User: The target is 2,4-dihydroxyhept-2-ene-1,7-dioic acid aldolase from Pseudomonadota: MLQSKAVVTTEHASKYLQQLCKHFAHKVSVDYDAARGKVDFPFGDCIMRADEAALTIECSAKTDEELARAQNVIDDHLTRFAWREKPEIAWQA

The starting binder is a nanobody, numbered sequentially along its chain: QVQLQESGGGLVQAGGSLRLSCAVSGIKVKDNINYWYRQAPGKQRELVAIIDEDNDIDYADSAKGRFTISRDNTKNTVYLQMDNLKPEDTAVYYCNADDIFGDYWGQGTQVTVSS

Every structure and binding verdict here comes from prediction, not measurement.

If Ile100→Met goes into the binder, is the complex more or less stable?

Advisor: About equally stable, by prediction. In CDR3, Ile100 rests against the target's His23, Phe24 and Lys27. Methionine leaves His23 but reaches Val28 and Phe41, apparently an even trade. Isoleucine stays.

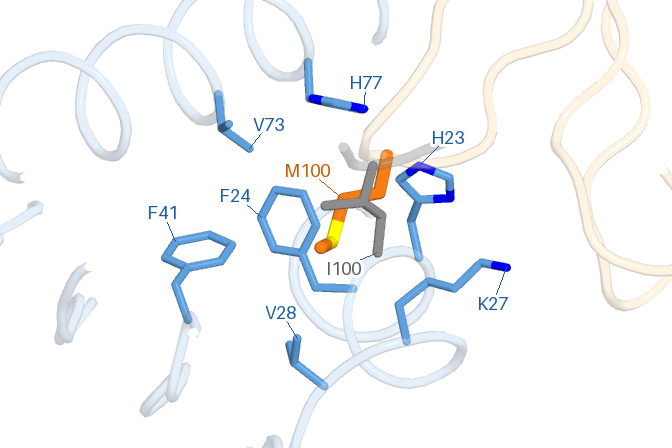
Ile100→Met, with the old side chain gray, the new one orange, and target residues including His23, Phe24, Lys27, Val28 and Phe41 blue. Each close-up shows one of several predicted models, with close polar atoms joined by dashes; the description keeps to bonds found in a majority of the models.

User: How does the Ile33→Tyr variant compare in affinity with the best design so far?

Advisor: Its predicted affinity is a close match. Either side chain at this CDR1 position lies against the target's His23 and Phe81, so the larger ring finds no new partner and is not kept.

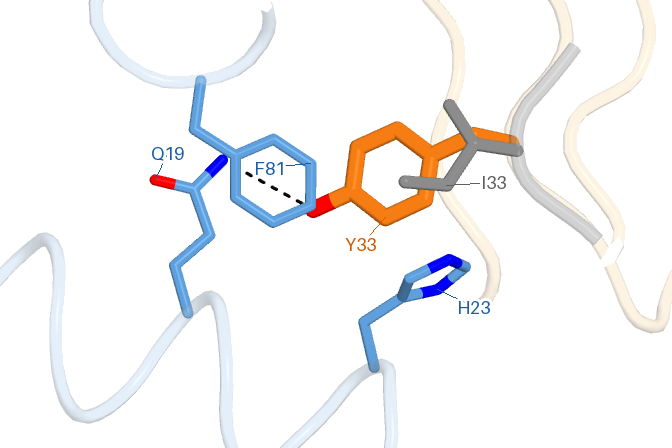
Ile33→Tyr beside the target's Gln19, His23 and Phe81.

User: Does Asp54→Asn help or hurt?

Advisor: It hurts predicted binding. Asp54 in CDR2 forms a salt bridge with the target's Lys22. Asparagine, similar in size but neutral, still touches the lysine without that bridge, which suggests the charge matters here. Aspartate stays.

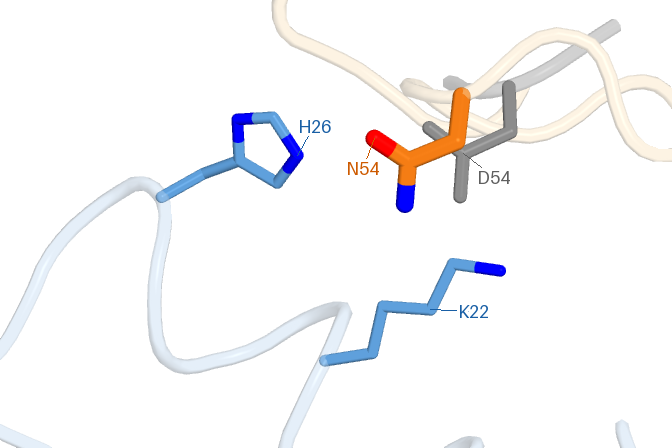
Asp54→Asn near the target's Lys22 and His26.

User: After Asp52→Tyr, does the binder attach better?

Advisor: No, it is expected to attach about as before. This CDR2 residue exchanges a salt bridge with the target's Lys22 for contact with Phe81. The binder's Asp56 and Asp58 also lose their respective bridges to the target's Lys22 and Arg84. Aromatic packing may offset those losses, but the swap is not kept.

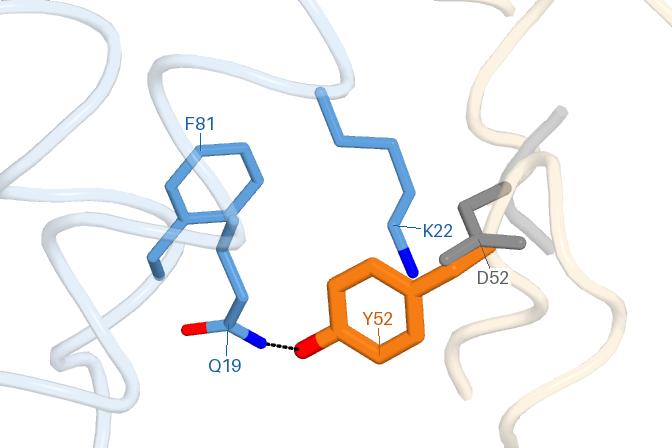
Asp52→Tyr with the target's Gln19, Lys22 and Phe81.

User: Is Asp58→Glu beneficial, detrimental or neutral?

Advisor: Neutral, as modelled. Asp58 in CDR2 pairs with the target's Arg84, whereas the longer glutamate hydrogen-bonds to the target's Gln19 and Trp83. The new polar contacts seem to stand in for the old, and the design is unchanged.

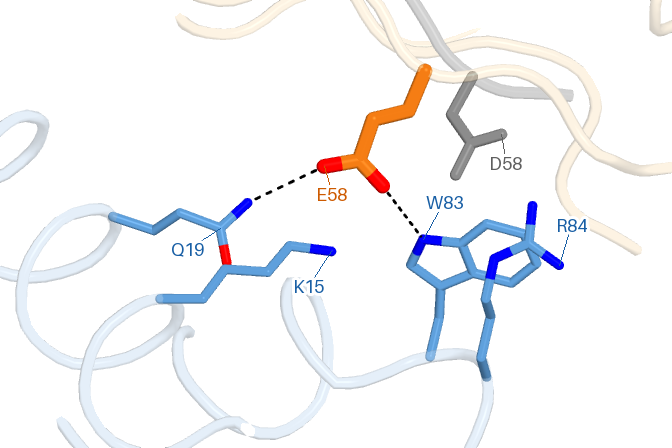
Asp58→Glu among the target's Gln19, Trp83 and Arg84.

User: Does the Tyr35→Phe variant retain, exceed or fall short of the binding of the best design so far?

Advisor: It retains the predicted binding. Both rings at this CDR1 position lean on the target's Arg80, so the hydroxyl appears dispensable. With nothing gained, tyrosine stays.

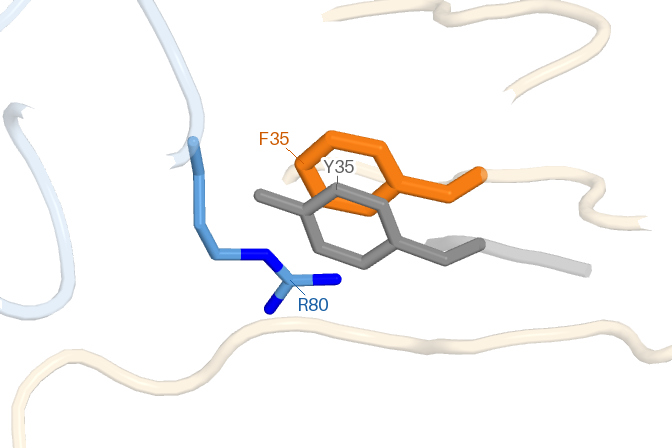
Tyr35→Phe next to the target's Arg80.

User: Would Glu53→Tyr make the complex more or less stable?

Advisor: Its computed stability is about the same. Glu53 in CDR2 touches the target's His23 and His26 and hydrogen-bonds to His23. Tyrosine touches both, adds Lys22 and bonds to the His23 backbone, while the binder's Asp98 also gains a bond to His23. These additions bring no clear benefit, and the swap is set aside.

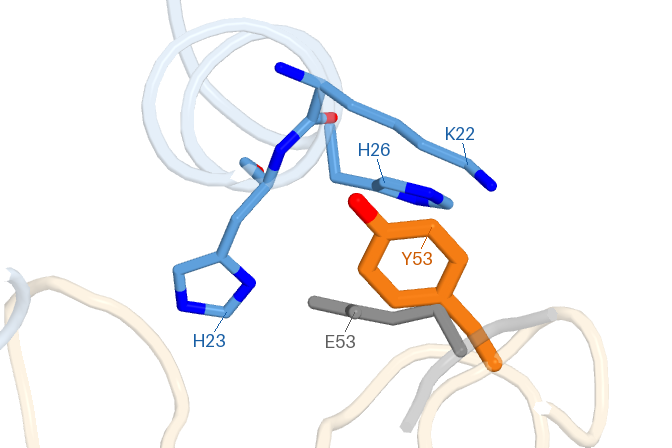
Glu53→Tyr beside the target's Lys22, His23 and His26.

User: How does Asp52→Pro compare with the best design so far?

Advisor: It comes out level in predicted affinity. Proline makes no lasting contact with the target, and the salt bridges from binder positions 52 and 56 to the target's Lys22 disappear. Both swaps at 52 shed these bridges without evident cost, so they seem less important than the one from Asp54. Proline is not adopted.

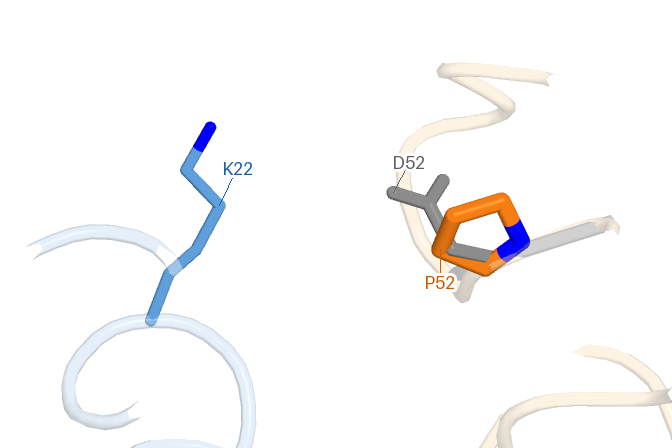
Asp52→Pro near the target's Lys22.

User: Does Asp58→Gln help or hurt?

Advisor: Neither, in the prediction. The salt bridge to the target's Arg84 gives way to a hydrogen bond with neighbouring Trp83. Binder position 58 therefore seems not to need a negative charge. The starting sequence remains the best design so far.

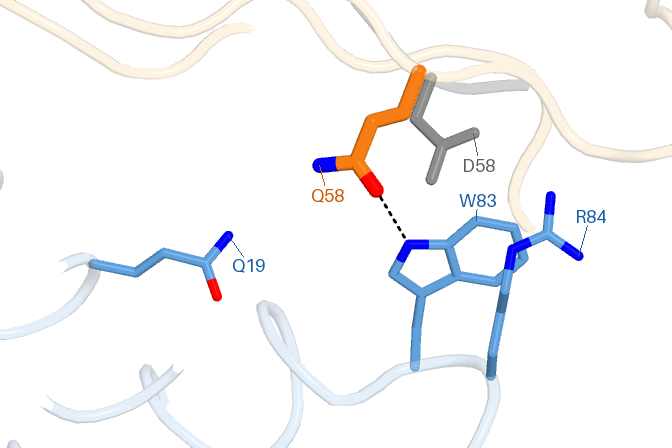
Asp58→Gln with the target's Gln19, Trp83 and Arg84.

User: Does the binder attach better with Phe101→Arg?

Advisor: No, it is predicted to attach less well. Phe101 in CDR3 nestles against the target's Val28, Pro42 and Phe43. Arginine finds no stable partner, probably because its charge suits this nonpolar patch poorly. The binder's Ile100 also loses the target's His23 and Phe24, and a new backbone hydrogen bond between binder Asp31 and target Lys27 does not compensate. Phenylalanine stays.

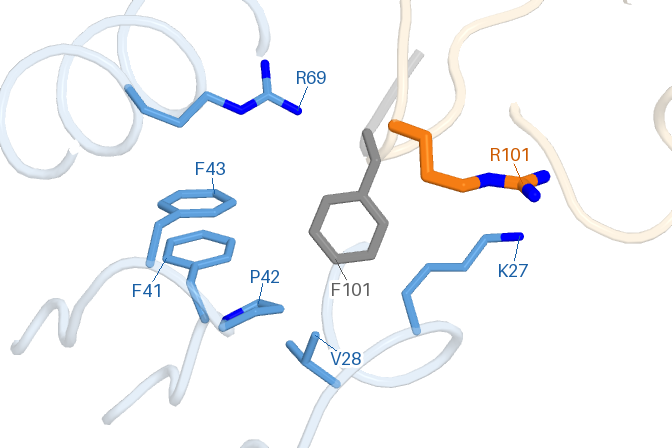
Phe101→Arg by the target's Lys27, Val28, Phe41, Pro42 and Phe43.

User: Which label fits Glu53→His: beneficial, detrimental or neutral?

Advisor: Beneficial, by prediction, and it joins the best design so far. Histidine keeps glutamate's contacts with the target's His23 and His26, adds a hydrogen bond to His26 and reaches Lys22. Elsewhere, the binder's framework Tyr37 bonds to the target's Arg80, Asp98 bonds to target His23, and Ile100 meets target His26, although Phe101 leaves target Pro42.

Tyrosine at 53 also reaches Lys22 and brings the Asp98 bond, without benefit. The advantage may therefore lie in the smaller ring's bond to His26, or in the other adjustments.

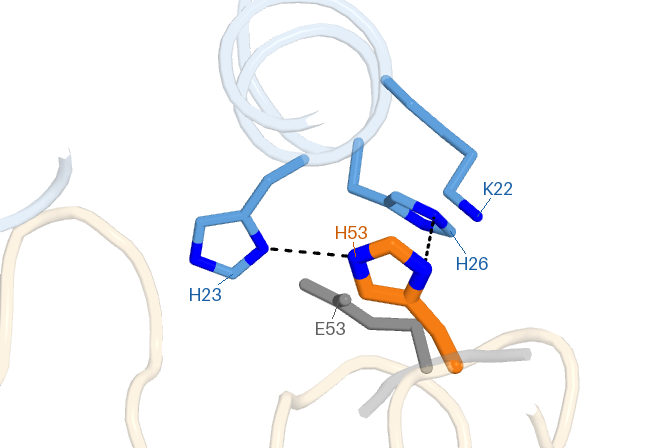
Glu53→His among the target's Lys22, His23 and His26.

User: With His53 in place, does Ile100→Tyr retain, exceed or fall short of that design's binding?

Advisor: It falls far short in predicted binding. Isoleucine now contacts the target's His23, Phe24, His26 and Lys27, and tyrosine keeps only Lys27. The bond from binder Tyr37 to target Arg80 also goes. The rigid ring is probably too bulky for a site that tolerates flexible methionine, and it is dropped.

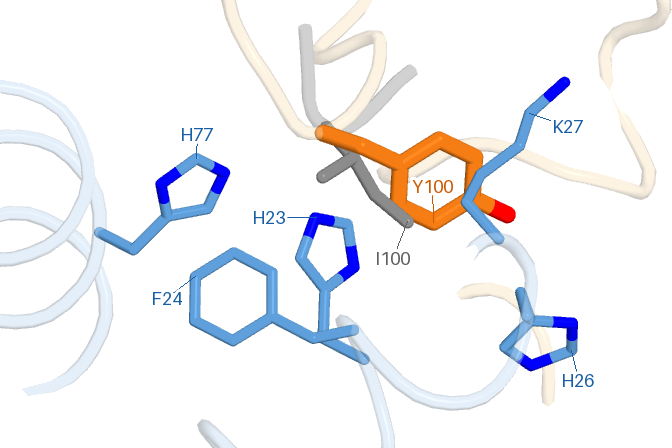
Ile100→Tyr with the target's His23, Phe24, His26 and Lys27.

User: If Ile100→Val goes in, is the complex more or less stable?

Advisor: Far more stable, as modelled. Valine holds on to the target's His23, Phe24 and Lys27 while giving up His26, and the binder's Asp99 now settles against Lys27. A smaller branched side chain may let CDR3 seat more comfortably, though the contacts hardly explain so large a gain. The best design so far now carries Glu53→His/Ile100→Val.

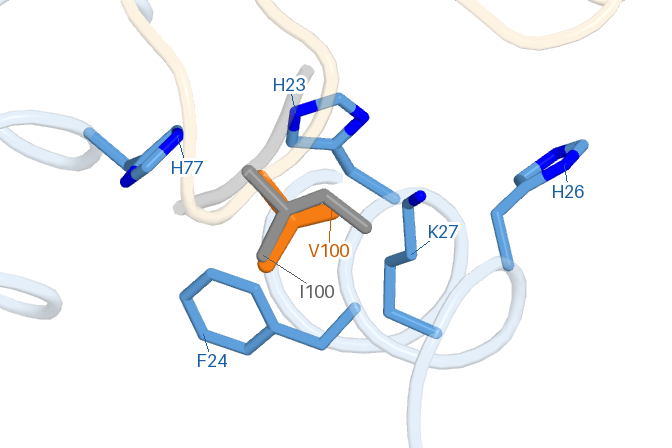
Ile100→Val beside the target's His23, Phe24, His26 and Lys27.

User: How does the Asp99→Ala variant compare with that design in affinity?

Advisor: It is predicted to match it closely. Asp99 in CDR3 lies along the target's Lys27 and forms a salt bridge with it, while alanine only grazes it. That pairing apparently adds little, perhaps because charged groups must shed water to meet. Aspartate stays.

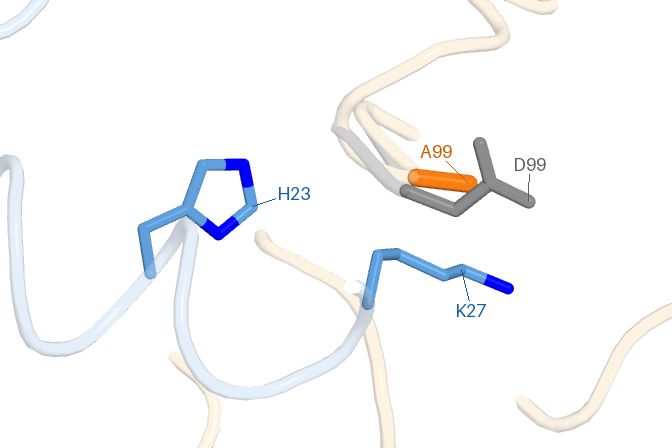
Asp99→Ala near the target's His23 and Lys27.

User: Does Asp103→Glu help or hurt?

Advisor: It hurts computed binding. Both acids at this CDR3 position form a salt bridge with the target's Arg80, and glutamate also presses against it. Binder His53 gains a hydrogen bond to target His26, but binder Tyr37 loses its bond to Arg80. The extra length may disturb the arrangement around that arginine, so aspartate is retained.

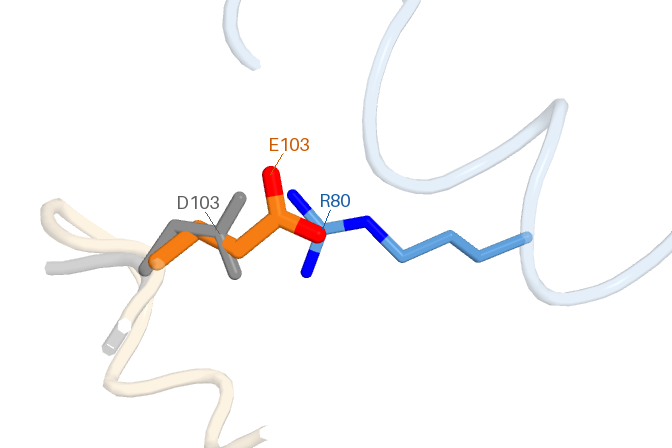
Asp103→Glu next to the target's Arg80.

User: After Asp98→Ala, does the binder attach better?

Advisor: No, it is expected to attach far less well. Asp98 in CDR3 hydrogen-bonds to the target's His23 and His77 and forms a salt bridge with Arg80. Alanine scarcely reaches any of them, and the binder's Tyr37 again loses Arg80. The carboxylate likely anchors this polar network, and the swap is rejected.

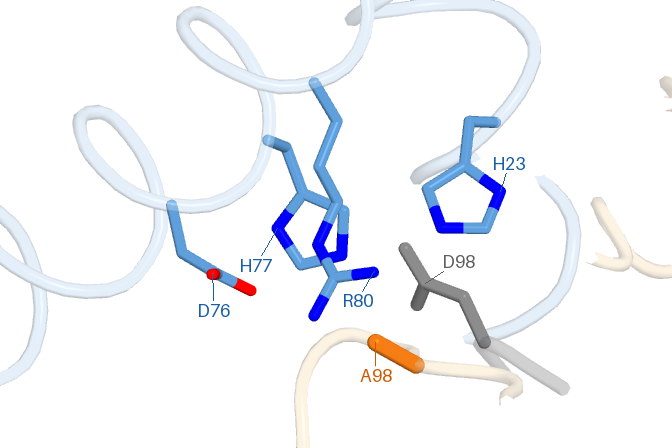
Asp98→Ala among the target's His23, Asp76, His77 and Arg80.

User: Which design is best overall?

Advisor: The Glu53→His/Ile100→Val variant, whose interface is confidently modelled and whose predicted binding is far better than the start's: QVQLQESGGGLVQAGGSLRLSCAVSGIKVKDNINYWYRQAPGKQRELVAIIDHDNDIDYADSAKGRFTISRDNTKNTVYLQMDNLKPEDTAVYYCNADDVFGDYWGQGTQVTVSS

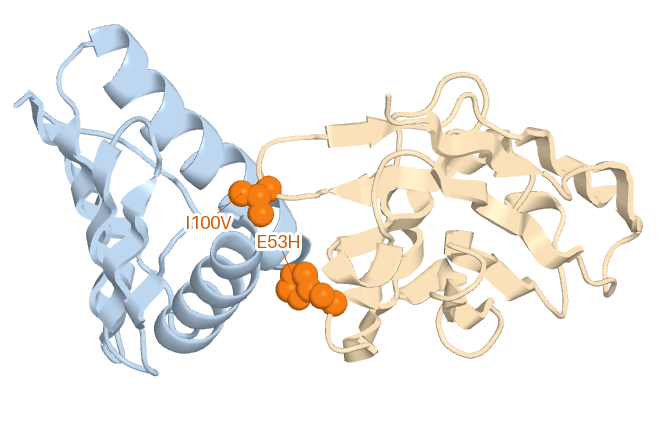
The whole final complex, with the target pale blue, the binder pale orange, and the binder's His53 and Val100 side chains as orange spheres.

User: What does this target want from a binder?

Advisor: The predictions favor short acids facing its basic helical surface: binder Asp98 at the target's His23, His77 and Arg80, Asp103 at that same arginine, and Asp54 at the target's Lys22. They also favor histidine at binder position 53 against the target's His23 and His26, compact valine at 100 beside target Phe24, and phenylalanine at 101 on the nonpolar patch around target Val28 and Phe43.

Binder positions 33, 35, 52, 58 and 99 tolerate the swaps tried, so not every salt bridge appears to carry weight. The predictions argue against removing the charge at 54 or 98, lengthening the acid at 103, placing a bulky ring at 100, or putting arginine at 101.